Reshaping a small helical binder on a flagellar biosynthesis protein, one step at a time

The binder covers a patch of the target where two strands, around I80 to I83 and G117 to I120, lie beside a helix carrying R71, A72 and K75 and a second helix segment ending at M107, K108 and E109. The patch is mostly greasy along the strands, with charged residues around it. The target is a TIGR02530 family flagellar biosynthesis protein from Eubacteriales, and the binder is a 68-residue minibinder. Every structure and every binding outcome here is computed; nothing has been measured.

Target sequence: MIQRVSSAQQQTSLNKLRMASDRAAFQSILQERLEQSESVRLSRHAQQRVEQRGIEMTPSLINDISSSVDRASAKGVKDIVVISPRQAFIVNVPSRLIVTAMTTEEMKENVFTNIDGAVIL

Starting binder sequence: QHVYDSFDGFSPEEKRLTIQAIREFIREQRRAAEAAGAELSPEEFRRRLRRFLRRRMARARRARRAAQ

Folding the sequences together gives this model.
């Protein structure tokens, strides 16, 4: 179930694009606008990982991660791992930032020593 | 239904065991999915993983108590 933004949320999303001045690519503006209100961001490191590993960041996956962050935020945790059958993400909850991404084959115990919780998709 | 659990109150060892168990479960499910040519639905995957983790953690707690 994908919630589409109302007209008022679309206007808010356009205003936020000014604050992200380093992201001037015209084609990405529409993507950001549709996802921005309750979405998560990828760090540059996580973007590189997603590209290198061929991880497909579908709208469904992004929404699931965002929902996981919302629930974790209500519990006051800082860092979570979000796990699916094929990939995992480390997410900083207060900043709504995906810090890194990996395949489940790459998961190692020492990567998760500072994780406050886990969400399984 | 997406948040499994916070690690509140988990010892460092319990965190390690949980992550290890998740890796083992994912490895086994991937192997089974490849053999069957089909993957579990997300809901069934979560349900089985939760059950697997509960058993593993209960077993670990019993072993710790028995060792004193």
């Amino acid at each position: 179930m994908i919630q589409r933004v109302s007209s008022a949320q679309q206007q808010t999303s356009l205003n936020k694009l000014r604050m992200a001045s380093d992201r001037a690519a015209f084609q990405s503006i529409l993507q950001e606008r549709l996802e921005q209100s309750e979405s998560v961001r990828l760090s540059r490191h996580a973007q590189q990982r997603v590209e290198q590993r061929g991880i497909e960041m579908t709208p469904s996956l992004i929404n699931d991660i965002s929902s996981s962050v919302d629930r974790a935020s209500a519990k006051g945790v800082k860092d979570i791992v979000v796990i699916s059958p094929r990939q995992a993400f480390i997410v900083n909850v207060p900043s709504r930032l995906i810090v890194t991404a990996m395949t489940t084959e790459e998961m190692k115990e020492n990567v998760f020593t500072n994780i406050d919780g886990a969400v399984i998709l | 239904q997406h948040v499994y659990d916070s690690f509140d109150g988990f010892s460092p060892e319990e965190k390690r065991l949980t992550i290890q168990a998740i890796r083992e479960f994912i490895r086994e499910q991937r192997r089974a999915a490849e053999a069957a040519g089909a993957e579990l639905s997300p809901e069934e995957f979560r349900r089985r993983l939760r059950r697997f983790l509960r058993r593993r953690m209960a077993r670990a707690r019993r072993a710790r108590r028995a060792a004193q």

In the starting model, the binder's N-terminal loop (V3 to F7) runs along the target's 115 to 119 stretch, its first helix faces the 105 to 112 region, and its second helix reaches P85, I120 and L121. Each step substitutes two binder residues in the working design, which changes only when a variant is predicted to be better.

The first step is Y4N/F45L. Y4, in the loop, pairs backbone to backbone with target A118 and lies against A118 and I120; F45, on the second helix, rests on P85. The Y4N/F45L variant's predicted binding to the target parallels that of the working design, which stays as it is. N4 has no lasting target contact, while L45 still rests on P85. New contacts from K15, R50 and L53 may offset what the loop loses.

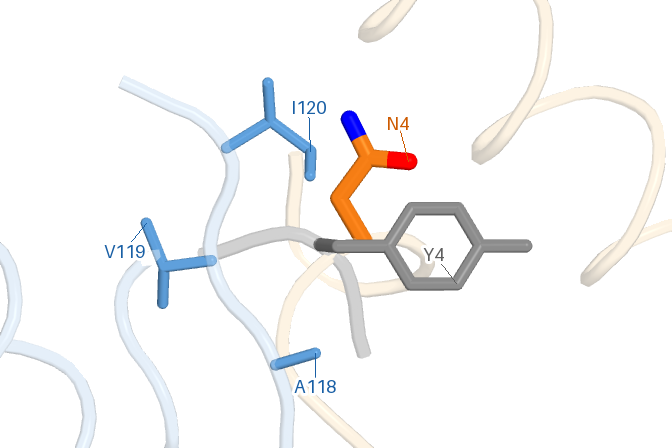
Close-up of Y4N, with the old side chain in gray, the new one in orange and target residues A118, V119 and I120 in blue. Throughout, dashed lines are the polar contacts of just the one model drawn; the text follows the consensus of the predictions, so the two can differ.

The next step is K15E/Q20K, both on the first helix. K15 lies near target I115 and Q20 near E109, each with only marginal contact. For the binder carrying K15E/Q20K, association with the target is predicted to be disfavored relative to the working design, which is kept. The model does not settle on a placement for either new side chain. One plausible factor is that E15 puts a negative charge near the target's D116.

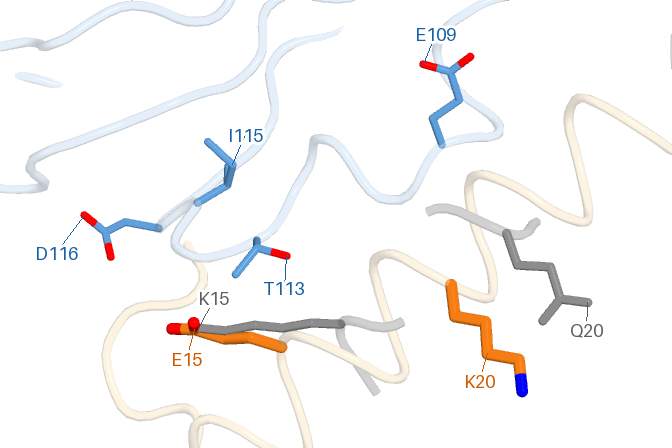
Close-up of K15E/Q20K near target residues E109, T113, I115 and D116.

Now S6P/I22K. S6, in the loop, only grazes target V77, D116 and G117; I22, on the first helix, sits against I83. After S6P/I22K, the predicted affinity for the target is lower, and the working design is unchanged. Neither new residue is placed reliably. Lysine's charge is probably a poor replacement for isoleucine beside a greasy residue like I83, though P6 may matter too.

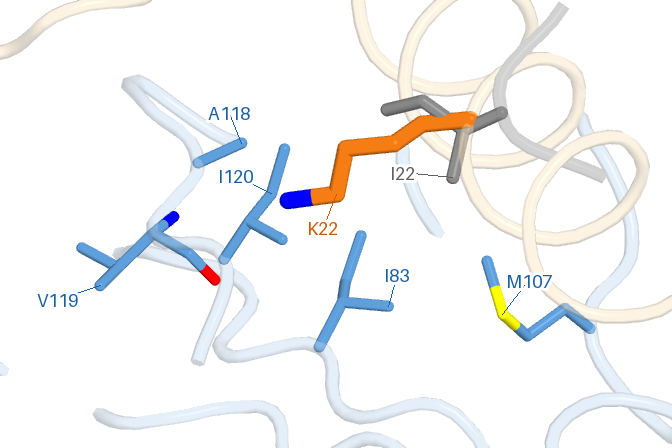
Close-up of I22K, laid onto the earlier design's pose, near target residues I83, M107, A118, V119 and I120.

F7N/R23L follows. F7, at the end of the loop, covers target I115, D116, G117 and A118 and pairs backbone to backbone with D116. R23, on the first helix, hydrogen-bonds through its side chain to the backbone of M107. The F7N/R23L variant is predicted to underperform the working design, which carries on. The new contacts cannot be read with confidence. Asparagine is smaller and more polar than phenylalanine, so it likely covers this surface less well.

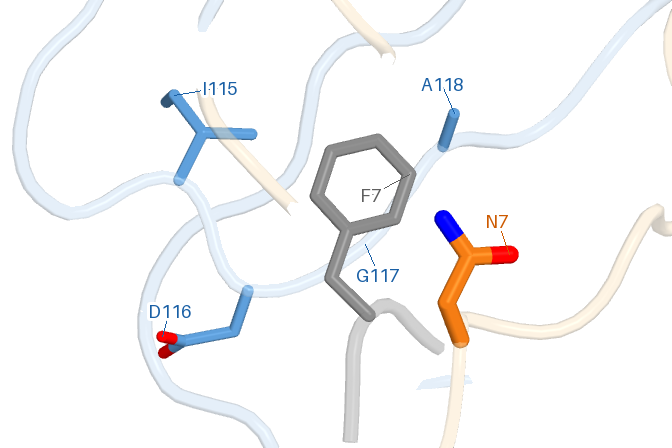
Close-up of F7N near target residues I115, D116, G117 and A118.

The next step is K15E/R16V, on neighboring positions of the first helix. K15 lies near target I115 and R16 near E109, both loosely. For the binder carrying K15E/R16V, association with the target is predicted to be disfavored relative to the working design, which stays. Neither side chain has a dependable new position. The losses are again consistent with charge, since the pair removes two positive side chains from a region that includes D116 and E109.

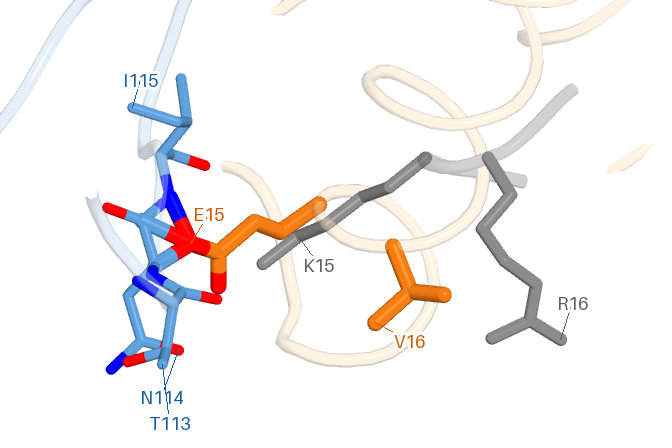
Close-up of K15E/R16V near target residues T113, N114 and I115.

Then comes F7Y/R46K. F7 covers I115 through A118 of the target, as before, and R46, on the second helix, lies against I120 and L121. After F7Y/R46K, the predicted affinity for the target is lower, so the working design does not change. The model leaves both new side chains uncertain. Tyrosine keeps the ring but adds a polar hydroxyl, which may fit less well here; the pair does not show how much K46 contributes.

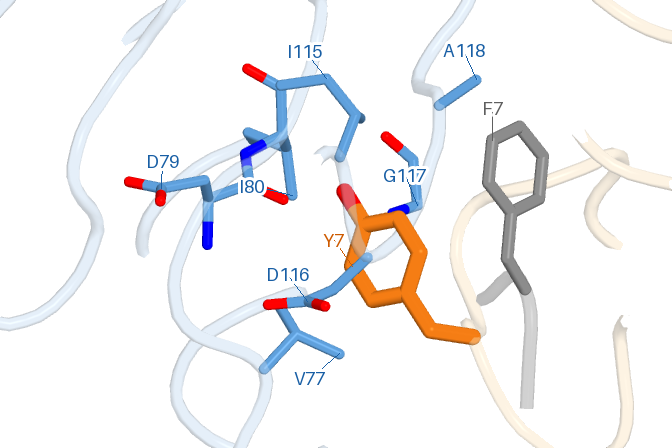
Close-up of F7Y, laid onto the earlier design's pose, near target residues V77, D79, I80 and I115 to A118.

Y4Q/D8H returns to the loop. Y4 pairs with the backbone of target A118 and lies against A118 and I120, while D8 has no lasting target contact. The Y4Q/D8H variant is predicted to underperform the working design, which is retained. Where Q4 and H8 settle is unclear. Glutamine lacks tyrosine's aromatic ring, but Y4N lacked it too and came out level beside a different partner, so the contacts leave this result unexplained.

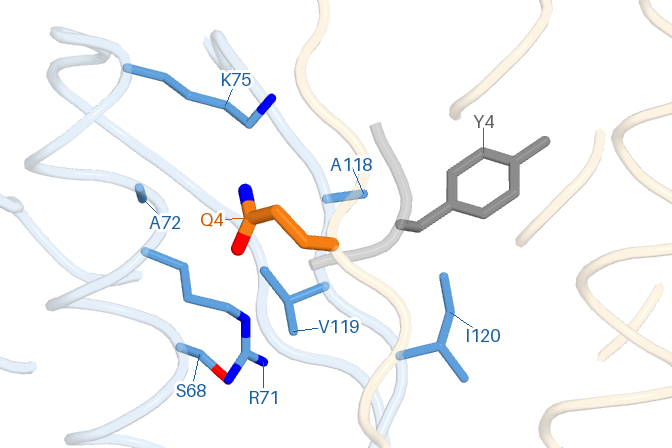
Close-up of Y4Q near target residues S68, R71, A72, K75, A118, V119 and I120.

The next step is S6D/R46K. S6 grazes target V77, D116 and G117; R46 lies against I120 and L121. For the binder carrying S6D/R46K, association with the target is predicted to be disfavored relative to the working design, which is kept. No reliable contacts can be read for D6 or K46. An acidic residue at position 6 would sit near the target's own D116, a likely but unproven source of repulsion.

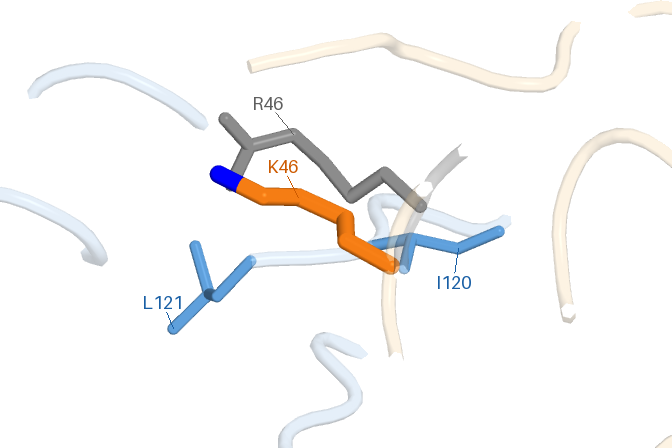
Close-up of R46K near target residues I120 and L121.

Q20R/R27Q changes two more positions on the first helix. Q20 only skims target E109, and R27 has no lasting contact. After Q20R/R27Q, the predicted affinity for the target is much higher, and this variant becomes the working design. R20 now lies against E109 and forms a salt bridge with it, Q27 comes near E105, and Y4 gains contacts with A72, K75 and V77. The opposite charges at R20 and E109 may help, but the two substitutions cannot be separated.

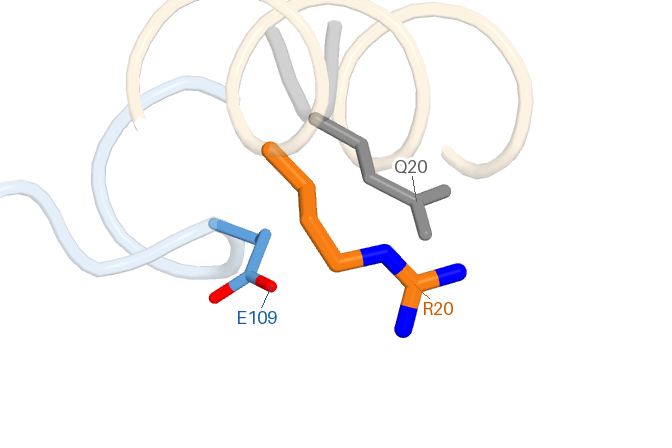
Close-up of Q20R near target residue E109.

From this new working design, the step is Y4R/I19P. Y4 now touches target A72, K75, V77, I80, G117 and V119, and its side chain hydrogen-bonds to the backbone of D116. I19, on the first helix, lies against M107 and F112. The Y4R/I19P variant is predicted to underperform the working design by a wide margin, and it is set aside. Neither replacement is placed with confidence. Proline usually disrupts a helix when set within one, which may account for part of the loss.

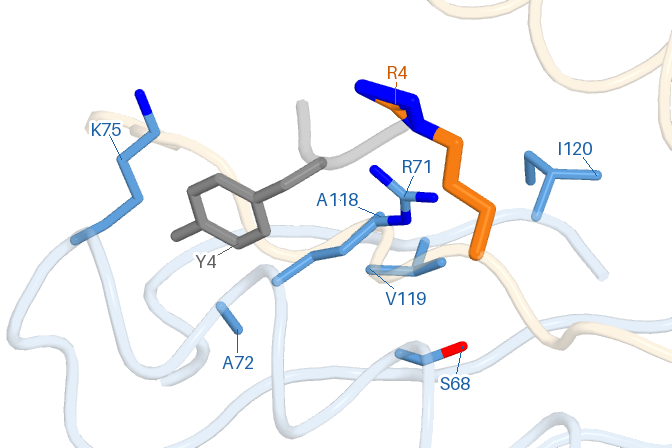
Close-up of Y4R, laid onto the earlier design's pose, near target residues S68, R71, A72, K75, A118, V119 and I120.

The next step is P12Q/L49W. P12, early in the first helix, rests on target T113, and L49, on the second helix, rests on I120. For the binder carrying P12Q/L49W, association with the target is predicted to be strongly disfavored relative to the working design, which stays. Yet Q12 keeps T113 and adds a side-chain hydrogen bond to its backbone, W49 still meets I120, and I19 gains E109. The contacts do not explain the loss.

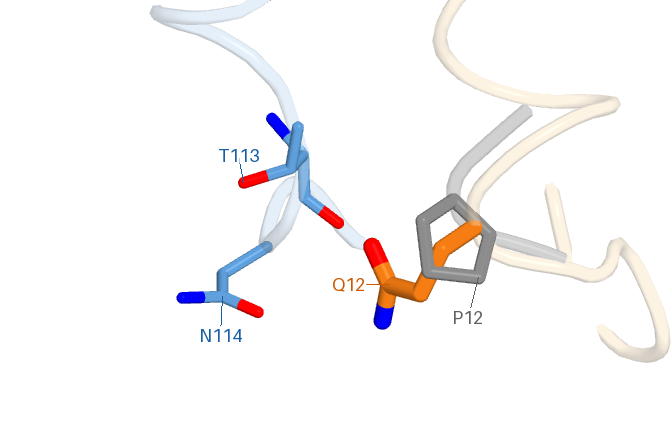
Close-up of P12Q near target residues T113 and N114.

V3Q/R20K comes next. V3, in the loop, skims target A118, V119 and I120; R20 lies against E109 and holds its salt bridge. After V3Q/R20K, the predicted affinity for the target is about the same, and the working design does not change. Q3 skims the same three residues, and K20 still lies against E109, though without the salt bridge. Lysine keeps the positive charge, which may be enough here.

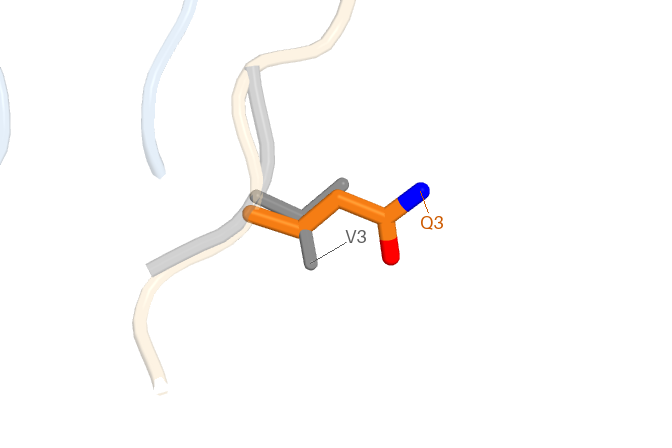
Close-up of V3Q, where no target residue is near enough to be drawn.

The step R20E/R23E reverses two charges on the first helix. R20 pairs with target E109, and R23 also bridges to E109, lies against M107 and hydrogen-bonds through its side chain to that residue's backbone. The R20E/R23E variant's predicted binding roughly parallels that of the working design, which is retained. Both glutamates now lie against K108. Attraction to that lysine could make up for the lost pairing with E109.

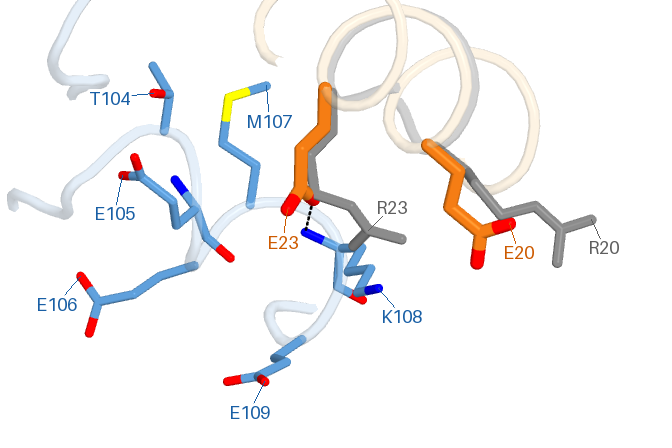
Close-up of R20E/R23E near target residues T104 to E109.

Now S6L/F45H. S6 skims target D116 and G117, and F45 rests on P85. For the binder carrying S6L/F45H, association with the target is predicted to be strongly disfavored relative to the working design, which stays in place. L6 lies against A118 and H45 keeps P85, but Y4 loses A72, V77 and its hydrogen bond to D116. The larger leucine may disturb the neighboring loop, although H45 could also contribute.

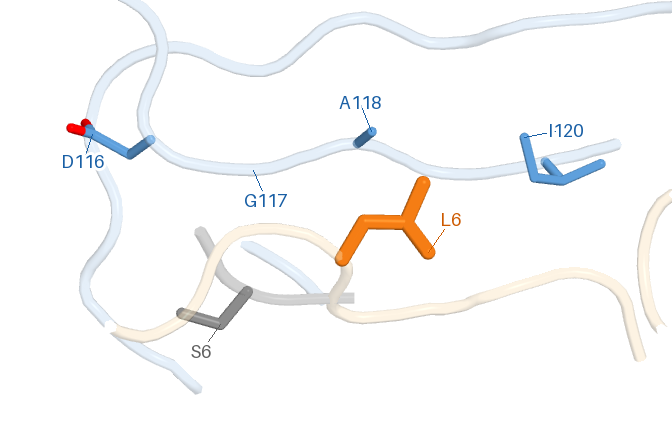
Close-up of S6L near target residues D116, G117, A118 and I120.

F7E/R50H follows. F7 covers target I115 through A118 and pairs with the backbone of D116, while R50, on the second helix, rests on I120. After F7E/R50H, the predicted affinity for the target is far lower, and the working design is kept. The whole binder shifts in the model, E7 has no lasting contact, and H50 still meets I120. A negative charge in place of a greasy ring, close to D116, is a likely contributor.

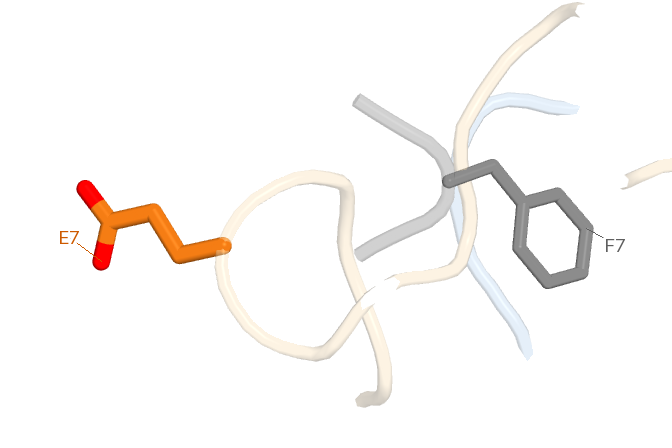
Close-up of F7E, with the old binder laid onto the new pose and no target residue near enough to be drawn.

The next step is V3P/R23G. V3 skims target A118, V119 and I120; R23 bridges to E109 and touches M107, including a side-chain hydrogen bond to its backbone. The V3P/R23G variant is predicted to outperform the working design by a wide margin and takes its place. P3 skims the same surface plus R71, and G23 makes only slight contacts. Elsewhere, K15 forms a salt bridge with D116, H2 hydrogen-bonds to the backbone of I120, and R16's backbone bonds to N110. These new polar contacts may outweigh those R23 gave up.

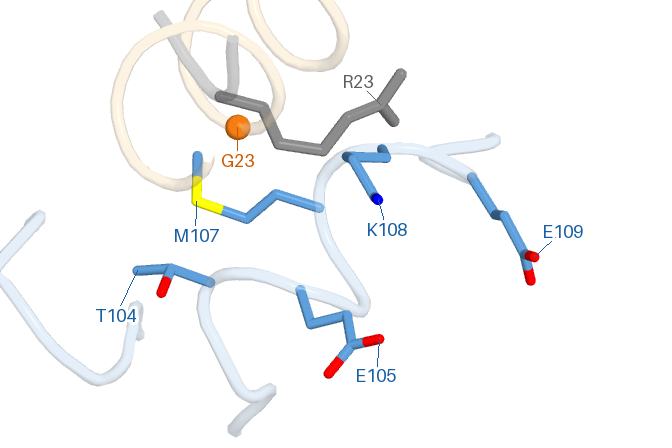
Close-up of R23G near target residues T104, E105, M107, K108 and E109.

With that variant as the working design, the step is R30I/R46Q. R30, on the first helix, hydrogen-bonds to target T104 and lies against R86, a residue of like charge; R46, on the second, rests on L121. For the binder carrying R30I/R46Q, predicted association with the target is on par with the working design, which is unchanged. I30 only skims P85 and T104, Q46 keeps L121, and Q27 gains T104. Relief from the R86 charge clash may balance the lost hydrogen bond.

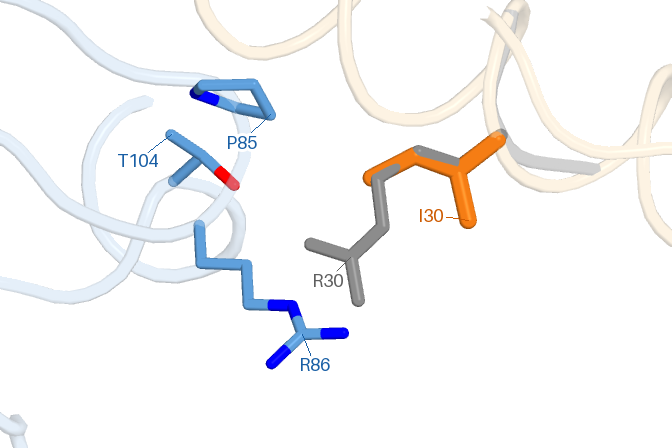
Close-up of R30I near target residues P85, R86 and T104.

Y4L/D5V alters adjacent loop residues. Y4 touches target A72, K75, V77, I80, G117 and V119, and its side chain hydrogen-bonds to the backbone of D116 and G117. D5 pairs backbone to backbone with A118. After Y4L/D5V, the predicted affinity for the target is about the same, and the working design stays. L4 keeps all those neighbors except I80 but loses the hydrogen bonds, and V5 keeps its backbone pairing. Leucine is also large and greasy, which probably preserves much of the contact.

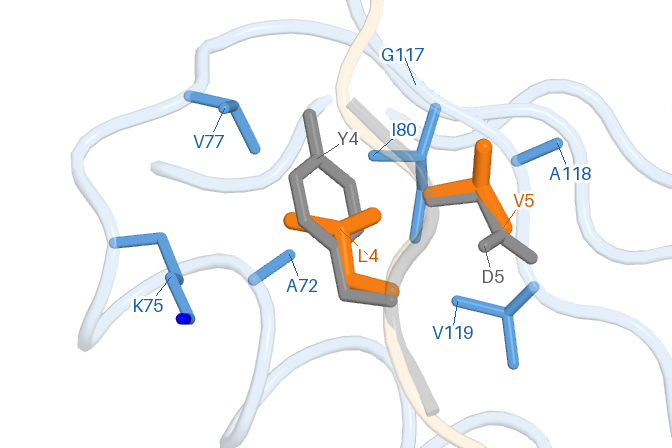
Close-up of Y4L/D5V near target residues A72, K75, V77, I80, G117, A118 and V119.

The step H2N/R30L pairs the start of the loop with the first helix. H2 bonds through its backbone to target R71 and through its side chain to the backbone of I120, and lies against I120 and L121. R30 bonds to T104 beside R86. The H2N/R30L variant's predicted binding parallels that of the working design, which is not replaced. N2 keeps only the bond to R71, and L30 skims P85 and T104. Q27 gains T104 and F45 gains S84, which may compensate.

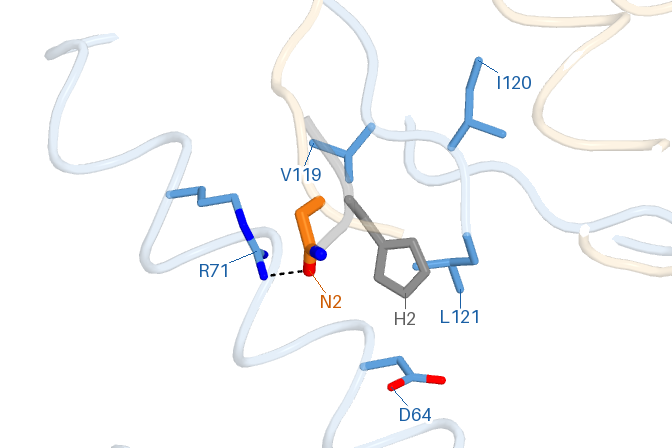
Close-up of H2N near target residues D64, R71, V119, I120 and L121.

The best design overall is therefore the one reached with V3P/R23G, which also carries Q20R/R27Q. It is predicted to bind far better than the starting binder.

Final binder sequence: QHPYDSFDGFSPEEKRLTIRAIGEFIQEQRRAAEAAGAELSPEEFRRRLRRFLRRRMARARRARRAAQ

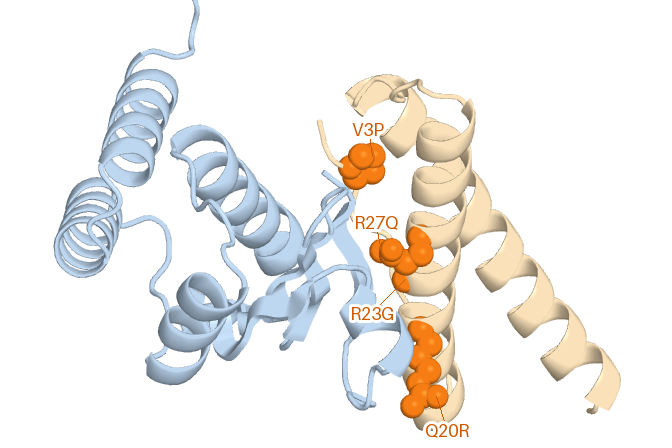
The whole final complex, with the target in pale blue, the binder in pale orange and the side chains that differ from the start shown as orange spheres.

What the predictions favor on this target is, first, a loop that lies snugly along its 115 to 119 stretch. Position 7 seems to want phenylalanine: asparagine, tyrosine and glutamate all came out worse, though each arrived with a partner. Position 4 suits a large, greasy side chain that reaches A72, V77 and G117; leucine matches tyrosine there, while polar replacements gave mixed results and arginine appeared only in a much weaker pair. Position 5 works through its backbone, so its side chain looks flexible. Position 6 is best left as a small serine, since proline, aspartate and leucine each appeared in weaker variants.

On the first helix, position 15 favors a positive charge facing D116, and glutamate there was in two weaker pairs. Positions 19 and 22 favor greasy residues; proline at 19 and lysine at 22 are poor bets. Position 20 is more forgiving: arginine came with a large gain, but lysine and glutamate later held level, so its salt bridge with E109 is not clearly essential. Position 23 does not need its arginine, and position 30 accepts isoleucine or leucine.

On the second helix, positions 45 and 49 supply greasy contacts to P85 and I120. Leucine held level at 45, while histidine at 45 and tryptophan at 49 came only in much weaker pairs. Position 46 tolerated glutamine, yet lysine there appeared in two weaker pairs. Because every step changed two residues, these preferences are leads to test one at a time, not settled rules.